# Side-chain replacements in a minibinder against a STAS/SEC14 domain-containing protein

The target is a STAS/SEC14 domain-containing protein.

Target sequence: MLIQKIPGKMASTWEEDSKAVLDTWETYDVSLDEFKDAILNKGINFIQGRGAVAWIVDSTKAKGVFSQEIQDFIGSDIFPAFVNNGIKYFITIKPEVANLTSLTVSNYAAKAGPAGMKLVDVKSVADAKMWLRENADKK

Starting binder sequence: EPPWAAQLREFVARQPEDDVRRYLRLLANMIAKLRREGREEGRQLLRDVEGQEREMERLFRERFGGNL

Modelled complex:
């Protein structure tokens, strides 16, 4: 189910079978205002009452980098909002090439543990869903 | 050329000086971490990150002319 789309840049979908938001990135070259709107105003608002447990970030085909302002905002605002709304697992899928886009992902993802989430790095969306099935459902 | 080179040239050409300096620090931090860990699995990643750090420094000086 489509949650929101920044045309040409990224889309967020609700993955009901995994109780997860899936962000699919084409480029990280976004403004802070676009980013706030996509994640906080639309993403967090959408998951209310849906039992969300994970946020999956697919960067396999992504290019570009986040500004320092966005990197800081992720630590100060995004990840606290995730935790406050029941997100336990932050799952990243990085580009195959170890480039600046991959470094962008590594840098913001490293803030997940200190915020109170478990950081998981996998190779595909299918692997992310399998990991959640095996590990999040152990209760 | 390495698969990361085109993105790195575009990044240094288009981004503000402060953002480029920040990414140089991120590269340096990752190099230090990978060297401390010393794992065989990280050797290729370390070479890629070291290559990017060297090339970004070269491009930084070419564009901005300053010290790092």
């Amino acid at each position: 189910m489509l949650i929101q789309k920044i045309p040409g840049k990224m889309a967020s979908t609700w993955e009901e079978d995994s109780k997860a938001v899936l962000d699919t990135w084409e480029t990280y070259d976004v403004s802070l205002d676009e980013f706030k709107d996509a994640i906080l105003n639309k993403g967090i608002n959408f998951i209310q009452g849906r039992g969300a447990v994970a946020w999956i970030v697919d960067s396999t085909k992504a290019k570009g980098v986040f500004s320092q302002e966005i990197q800081d905002f992720i630590g100060s605002d995004i990840f606290p909002a995730f935790v406050n709304n029941g997100i336990k697992y932050f799952i990243t899928i990085k580009p195959e090439v170890a480039n600046l886009t991959s470094l962008t992902v590594s840098n913001y993802a490293a803030k997940a543990g200190p915020a109170g989430m478990k950081l998981v790095d996998v190779k595909s969306v299918a692997d992310a869903k399998m990991w959640l099935r095996e590990n999040a459902d152990k209760k | 050329e390495p698969p990361w080179a085109a993105q790195l040239r575009e990044f240094v050409a288009r981004q503000p000086e402060d953002d480029v300096r920040r990414y140089l620090r991120l590269l340096a931090n990752m190099i230090a971490k990978l060297r401390r860990e010393g794992r065989e699995e990280g050797r290729q990643l370390l070479r890629d990150v070291e290559g990017q750090e060297r090339e970004m420094e070269r491009l930084f000086r070419e564009r901005f002319g300053g010290n790092l």

All structures and binding outcomes here are computational predictions, and none has been measured.

## Trial 1: aspartate 18 to serine, aspartate 19 to glutamate

In the binder's second helix, Asp18 has no lasting target contact, and Asp19 grazes target Ser67 and Gln68. The calculation favors the double replacement, which becomes the working design.

Neither position changes partners, although binder Gln52 gains a hydrogen bond to the backbone of target Leu100. The local contacts do not explain the improvement.

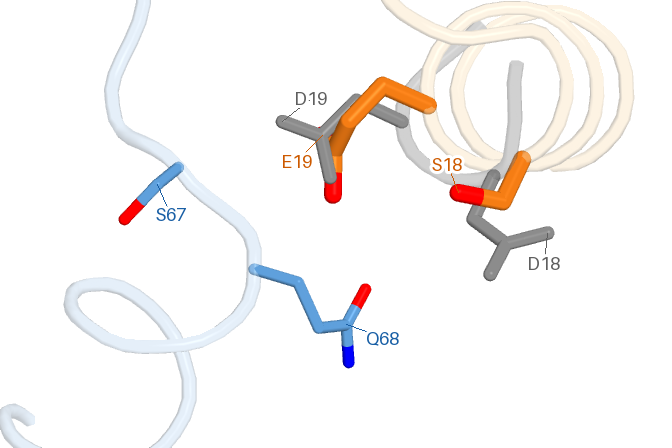
Aspartate 18 to serine and aspartate 19 to glutamate, with old side chains gray, new ones orange, and target Ser67 and Gln68 blue. Dashes in these pictures mark polar contacts in a single prediction; the text counts only contacts that most of the models share.

## Trial 2: leucine 27 to isoleucine, methionine 30 to leucine

Both of these second-helix residues rest against target Leu103, and binder Leu27 also meets target Leu100. Predicted affinity is lower.

The new residues still reach Leu103, but Ile27 misses Leu100, and binder Asp48 and Gln52 lose contacts. Both replacements remain hydrophobic, so altered shape is the likelier problem.

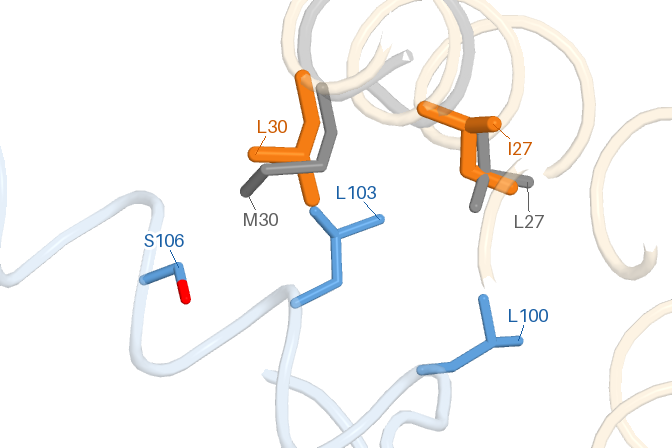
Leucine 27 to isoleucine and methionine 30 to leucine, with target Leu100, Leu103 and Ser106.

## Trial 3: tryptophan 4 to leucine

Trp4, in the binder's first helix, lies against target Asn99. This replacement is strongly disfavored by the calculation.

The variant cannot be placed reliably on the target. A broad, flat indole ring may cover this target loop in a way that the smaller leucine cannot.

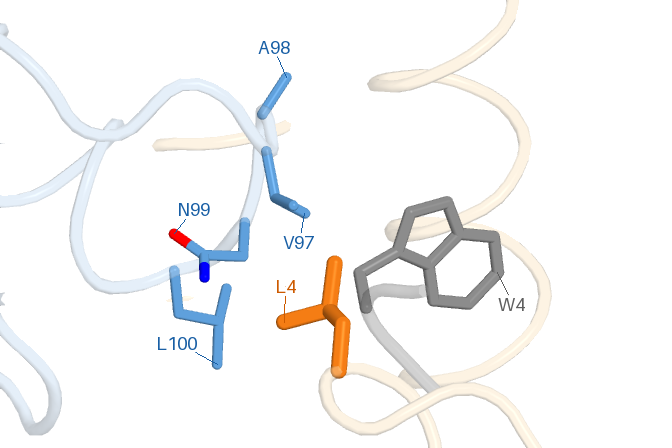
Tryptophan 4 to leucine, laid onto the working design's pose, with target Val97, Ala98, Asn99 and Leu100.

## Trial 4: asparagine 29 to glutamate

Binder Asn29 sits in the second helix without a consistent target partner. Predicted affinity is much lower with glutamate.

No dependable complex emerges, and the contacts offer no explanation. The added negative charge might act indirectly, through the binder's own structure.

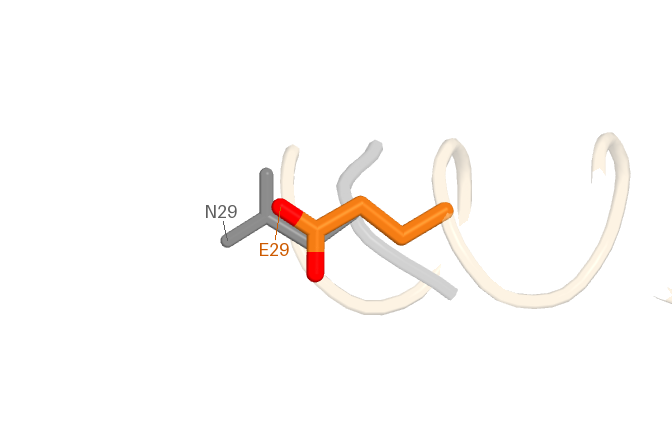
Asparagine 29 to glutamate, with no target residue near enough to draw.

## Trial 5: methionine 30 to arginine, leucine 45 to glutamate

Binder Met30 leans on target Leu103, while Leu45, in the binder's third helix, only brushes target Ala98. The pair is predicted to boost binding greatly, and both replacements join the working design.

Arg30 keeps the Leu103 contact despite lying near target Lys94, another positive charge, and Glu45 settles against Ala98. Both side chains may pack through their carbon segments while their charged tips stay hydrated. Neither can be credited alone.

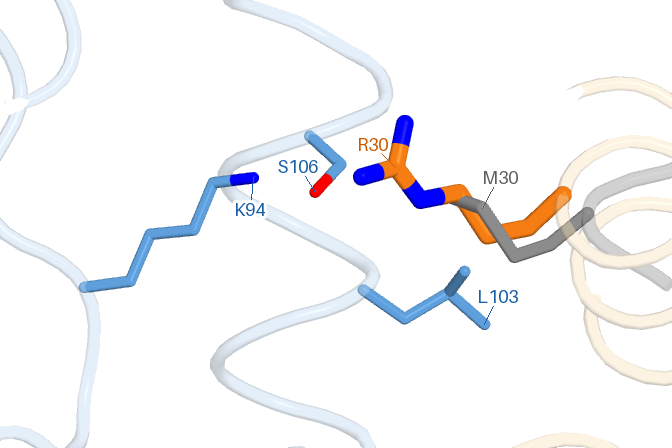
Methionine 30 to arginine, with target Lys94, Leu103 and Ser106.

## Trial 6: arginine 30 to serine, methionine 56 to isoleucine

Binder Arg30 touches target Leu103, and Met56, in the binder's third helix, touches target Leu100. The calculation strongly disfavors this combination.

Neither new residue holds a target contact. The binder shifts, and its Trp4, Tyr23 and Glu45 also lose interactions. Shorter side chains probably cannot span the distance to the target leucines.

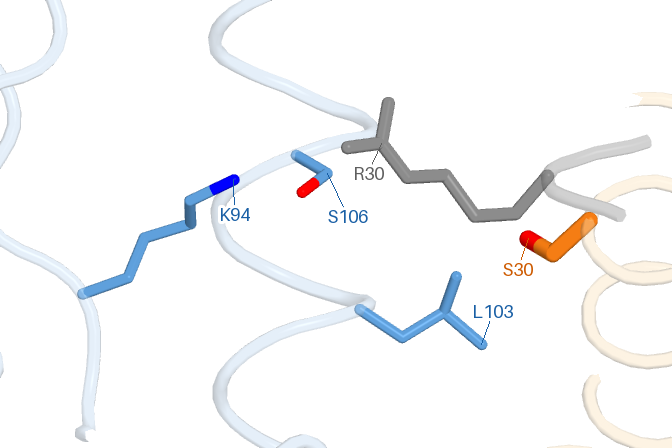
Arginine 30 to serine, with target Lys94, Leu103 and Ser106.

## Trial 7: phenylalanine 11 to tryptophan

From the first helix, binder Phe11 presses against target Val65 and Leu100. Tryptophan is predicted to diminish binding sharply.

Trp11 keeps both partners, but hydrogen bonds from binder Tyr23 and Gln52 to the backbones of target Phe66 and Leu100, respectively, disappear. The larger ring may nudge the surfaces out of register, which matters because hydrogen bonds need precise geometry.

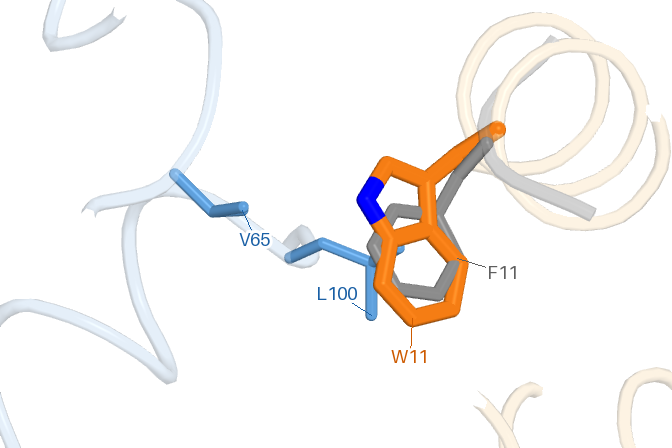
Phenylalanine 11 to tryptophan, with target Val65 and Leu100.

## Trial 8: phenylalanine 11 to tyrosine, arginine 30 to asparagine

Binder Phe11 contacts target Val65 and Leu100, while binder Arg30 meets target Leu103. Predicted affinity is far lower.

The variant's placement is too uncertain to assign contacts. Tyrosine may push a hydroxyl into nonpolar surroundings, and asparagine may offer too little reach, but the effects cannot be separated.

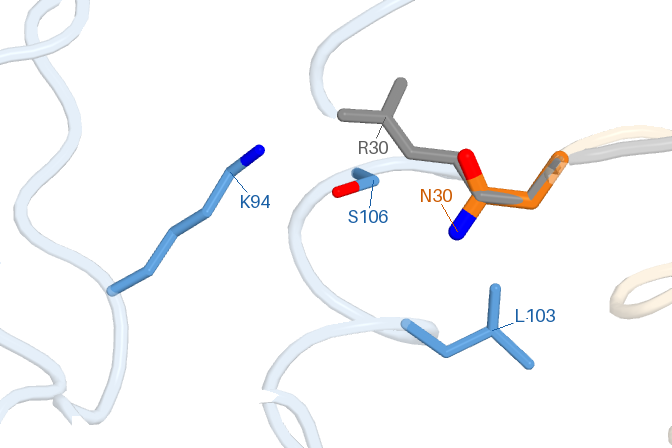
Arginine 30 to asparagine, laid onto the working design's pose, with target Lys94, Leu103 and Ser106.

## Trial 9: leucine 8 to alanine, arginine 30 to lysine

Leu8, in the binder's first helix, sits against target Leu100, and binder Arg30 against target Leu103. These replacements are heavily disfavored by the calculation.

Lys30 still touches Leu103 near target Lys94, whereas Ala8 loses contact, and binder Tyr23 gives up its hydrogen bond to target Gln71. A gap beside Leu100 is a plausible cause, though lysine may contribute.

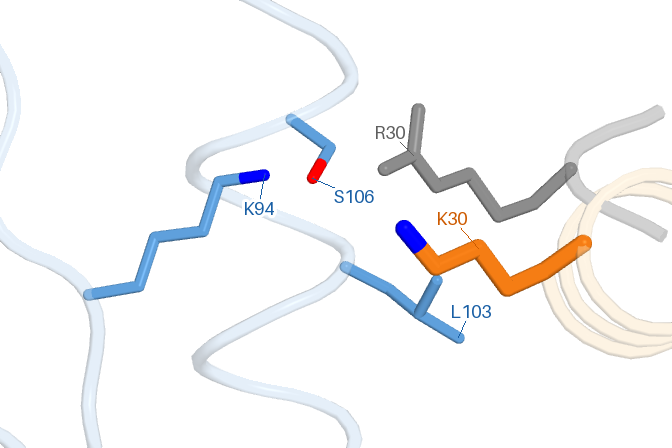
Arginine 30 to lysine, with target Lys94, Leu103 and Ser106.

## Trial 10: glutamine 52 to tryptophan

In the third helix, binder Gln52 lies along target Asn99 and hydrogen-bonds to the backbones of target Ala98 and Leu100. The replacement is predicted to diminish binding severely.

No trustworthy bound arrangement results. Glutamine's amide can both donate and accept hydrogen bonds, whereas the bulky indole only donates, so it probably fits this backbone poorly.

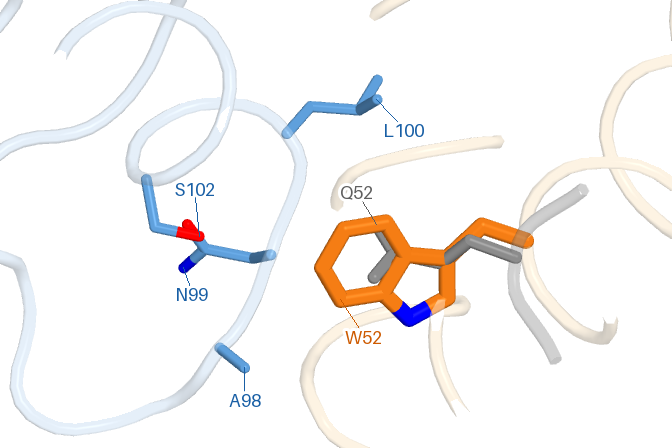
Glutamine 52 to tryptophan, with target Ala98, Asn99, Leu100 and Ser102.

## Trial 11: tryptophan 4 to lysine, glutamate 19 to glutamine

Binder Trp4 covers target Asn99, and binder Glu19 makes glancing contact with target Gln68. Predicted affinity comes out much lower.

Lys4 reaches target Val97 and Asn99, and Gln19 skims target Phe66, Ser67 and Gln68. However, binder Pro3 and Gln52 lose packing, and binder Tyr23 loses its backbone hydrogen bond. Alongside trial 3, this suggests that the tryptophan ring helps seat the binder.

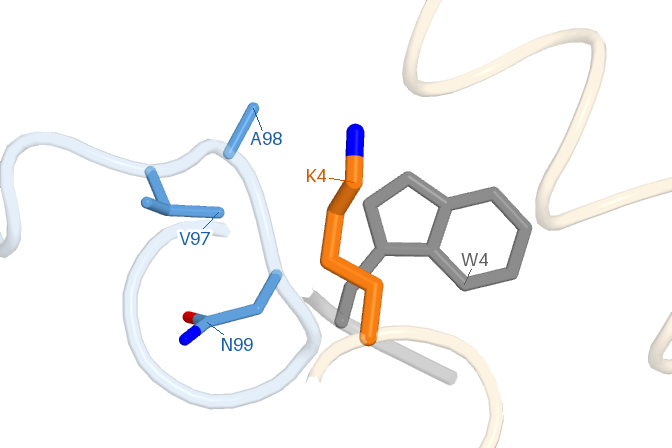
Tryptophan 4 to lysine, with target Val97, Ala98 and Asn99.

## Trial 12: glutamine 7 to serine, tyrosine 23 to leucine

Binder Gln7, in the first helix, touches target Asn99 and Leu100 and hydrogen-bonds to target Thr101 and the Leu100 backbone. Binder Tyr23, in the second, touches target Val65 and Leu103 and hydrogen-bonds to target Gln71, Thr104 and the Phe66 backbone. The calculation strongly disfavors replacing them.

The resulting complex is unreliable. Serine is probably too short to reproduce glutamine's bonds, and leucine's side chain can form none.

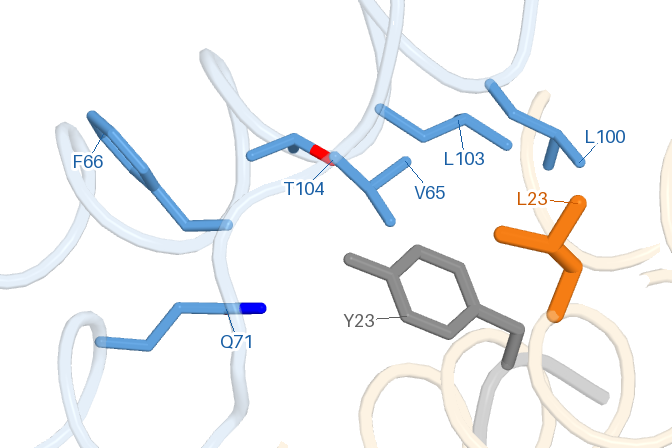
Tyrosine 23 to leucine, with target Val65, Phe66, Gln71, Leu100, Leu103 and Thr104.

## Trial 13: phenylalanine 11 to glutamate, leucine 27 to phenylalanine

Binder Phe11 and Leu27 share target Leu100 and also touch target Val65 and Leu103, respectively. Predicted affinity is lower for this variant.

Phe27 keeps both leucines, but Glu11 retains only Leu100. Binder Tyr23 gains a Leu100 contact, while binder Pro3, Trp4 and Gln7 lose packing. A carboxylate likely suits this nonpolar patch poorly, though the added bulk at position 27 may also matter.

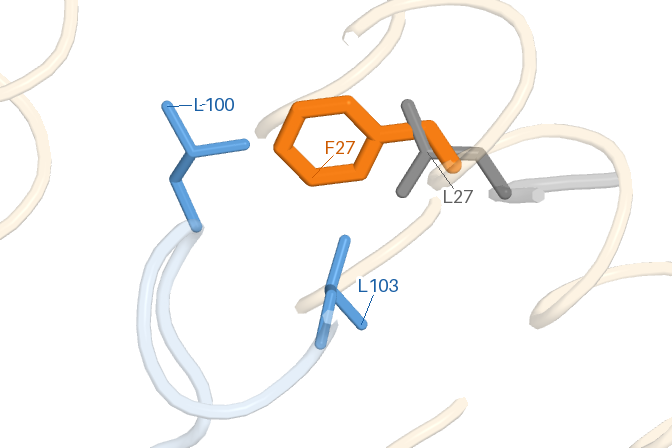
Leucine 27 to phenylalanine, with target Leu100 and Leu103.

## Trial 14: phenylalanine 11 to methionine, aspartate 48 to methionine

Binder Phe11 bridges target Val65 and Leu100, and Asp48, in the binder's third helix, rests on target Ala98. The methionines are predicted to diminish binding greatly.

The binder has no well-defined position on the target. A flexible chain may substitute poorly for a rigid ring, but losing aspartate could equally be responsible.

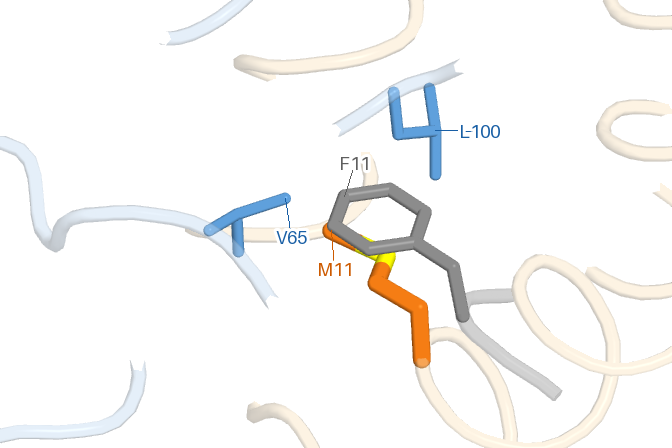
Phenylalanine 11 to methionine, with target Val65 and Leu100.

## Trial 15: arginine 22 to phenylalanine

Binder Arg22, in the second helix, lies against target Gln68. Predicted affinity is higher, and the replacement enters the working design.

Phe22 contacts target Gln68 and Gln71. Binder Glu19 now rests on target Ser67 and hydrogen-bonds to the Gln68 backbone, although binder Tyr23 leaves target Leu103. The ring probably gives the glutamines a flat surface to lie against, as polar side chains can pack too.

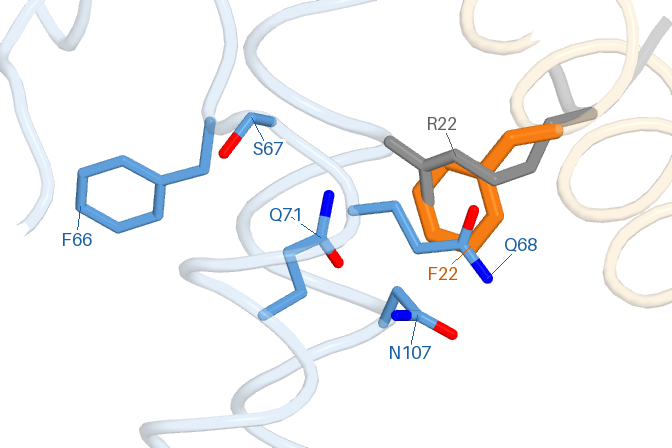
Arginine 22 to phenylalanine, with target Phe66, Ser67, Gln68, Gln71 and Asn107.

## Trial 16: arginine 30 to asparagine, glutamine 52 to threonine

Binder Arg30 now touches target Leu103 and Ser106, while binder Gln52 bonds to the target backbone at Ala98 and Leu100. This pair is strongly disfavored by the calculation.

Asn30 keeps only Leu103, and Thr52 has no lasting partner. Binder Tyr23 regains Leu103, but binder Pro3 and Gln7 lose interactions. Reduced reach at either replaced position could explain the result.

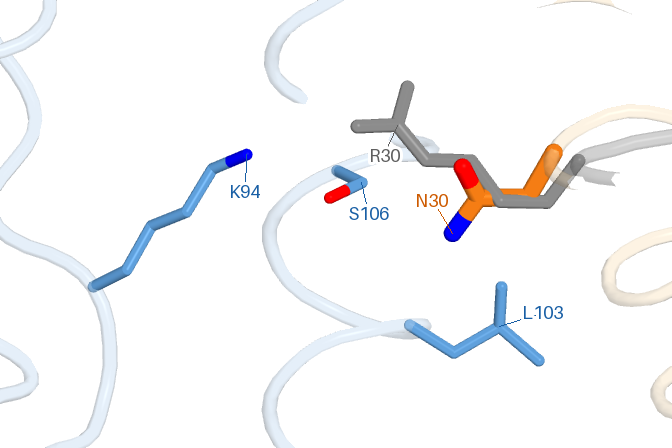
Arginine 30 to asparagine, with target Lys94, Leu103 and Ser106.

## What this target wants from a binder

The best design is the working design from trial 15. It carries aspartate 18 to serine, aspartate 19 to glutamate, arginine 22 to phenylalanine, methionine 30 to arginine and leucine 45 to glutamate. Its predicted affinity is far higher than the starting binder's, and its interface is modelled with confidence.

Final binder sequence: EPPWAAQLREFVARQPESEVRFYLRLLANRIAKLRREGREEGRQELRDVEGQEREMERLFRERFGGNL

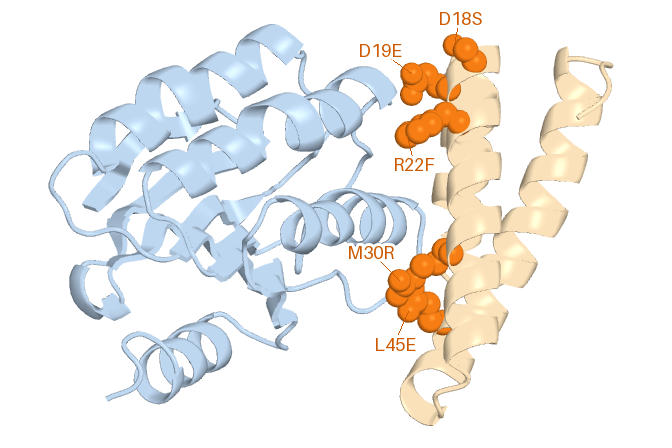
The whole final complex, with the target pale blue, the binder pale orange, and side chains that differ from the start as orange spheres.

The predictions favor closely fitted nonpolar side chains around target Val65, Leu100 and Leu103, supplied by binder Leu8, Phe11, Leu26, Leu27 and Met56. Around that patch, they favor the hydrogen bonds of binder Gln7, Tyr23 and Gln52, each of which reaches the target backbone.

At the edges, aromatic rings are preferred, with binder Trp4 on target Asn99 and binder Phe22 on target Gln68 and Gln71. Long charged side chains also fit at binder positions 19, 30 and 45, although these were only tested in pairs.

The calculations argue against shortening side chains that reach the target, adding bulk at binder positions 11 or 52, and assuming that a residue without target contacts, such as binder Asn29, is free to change.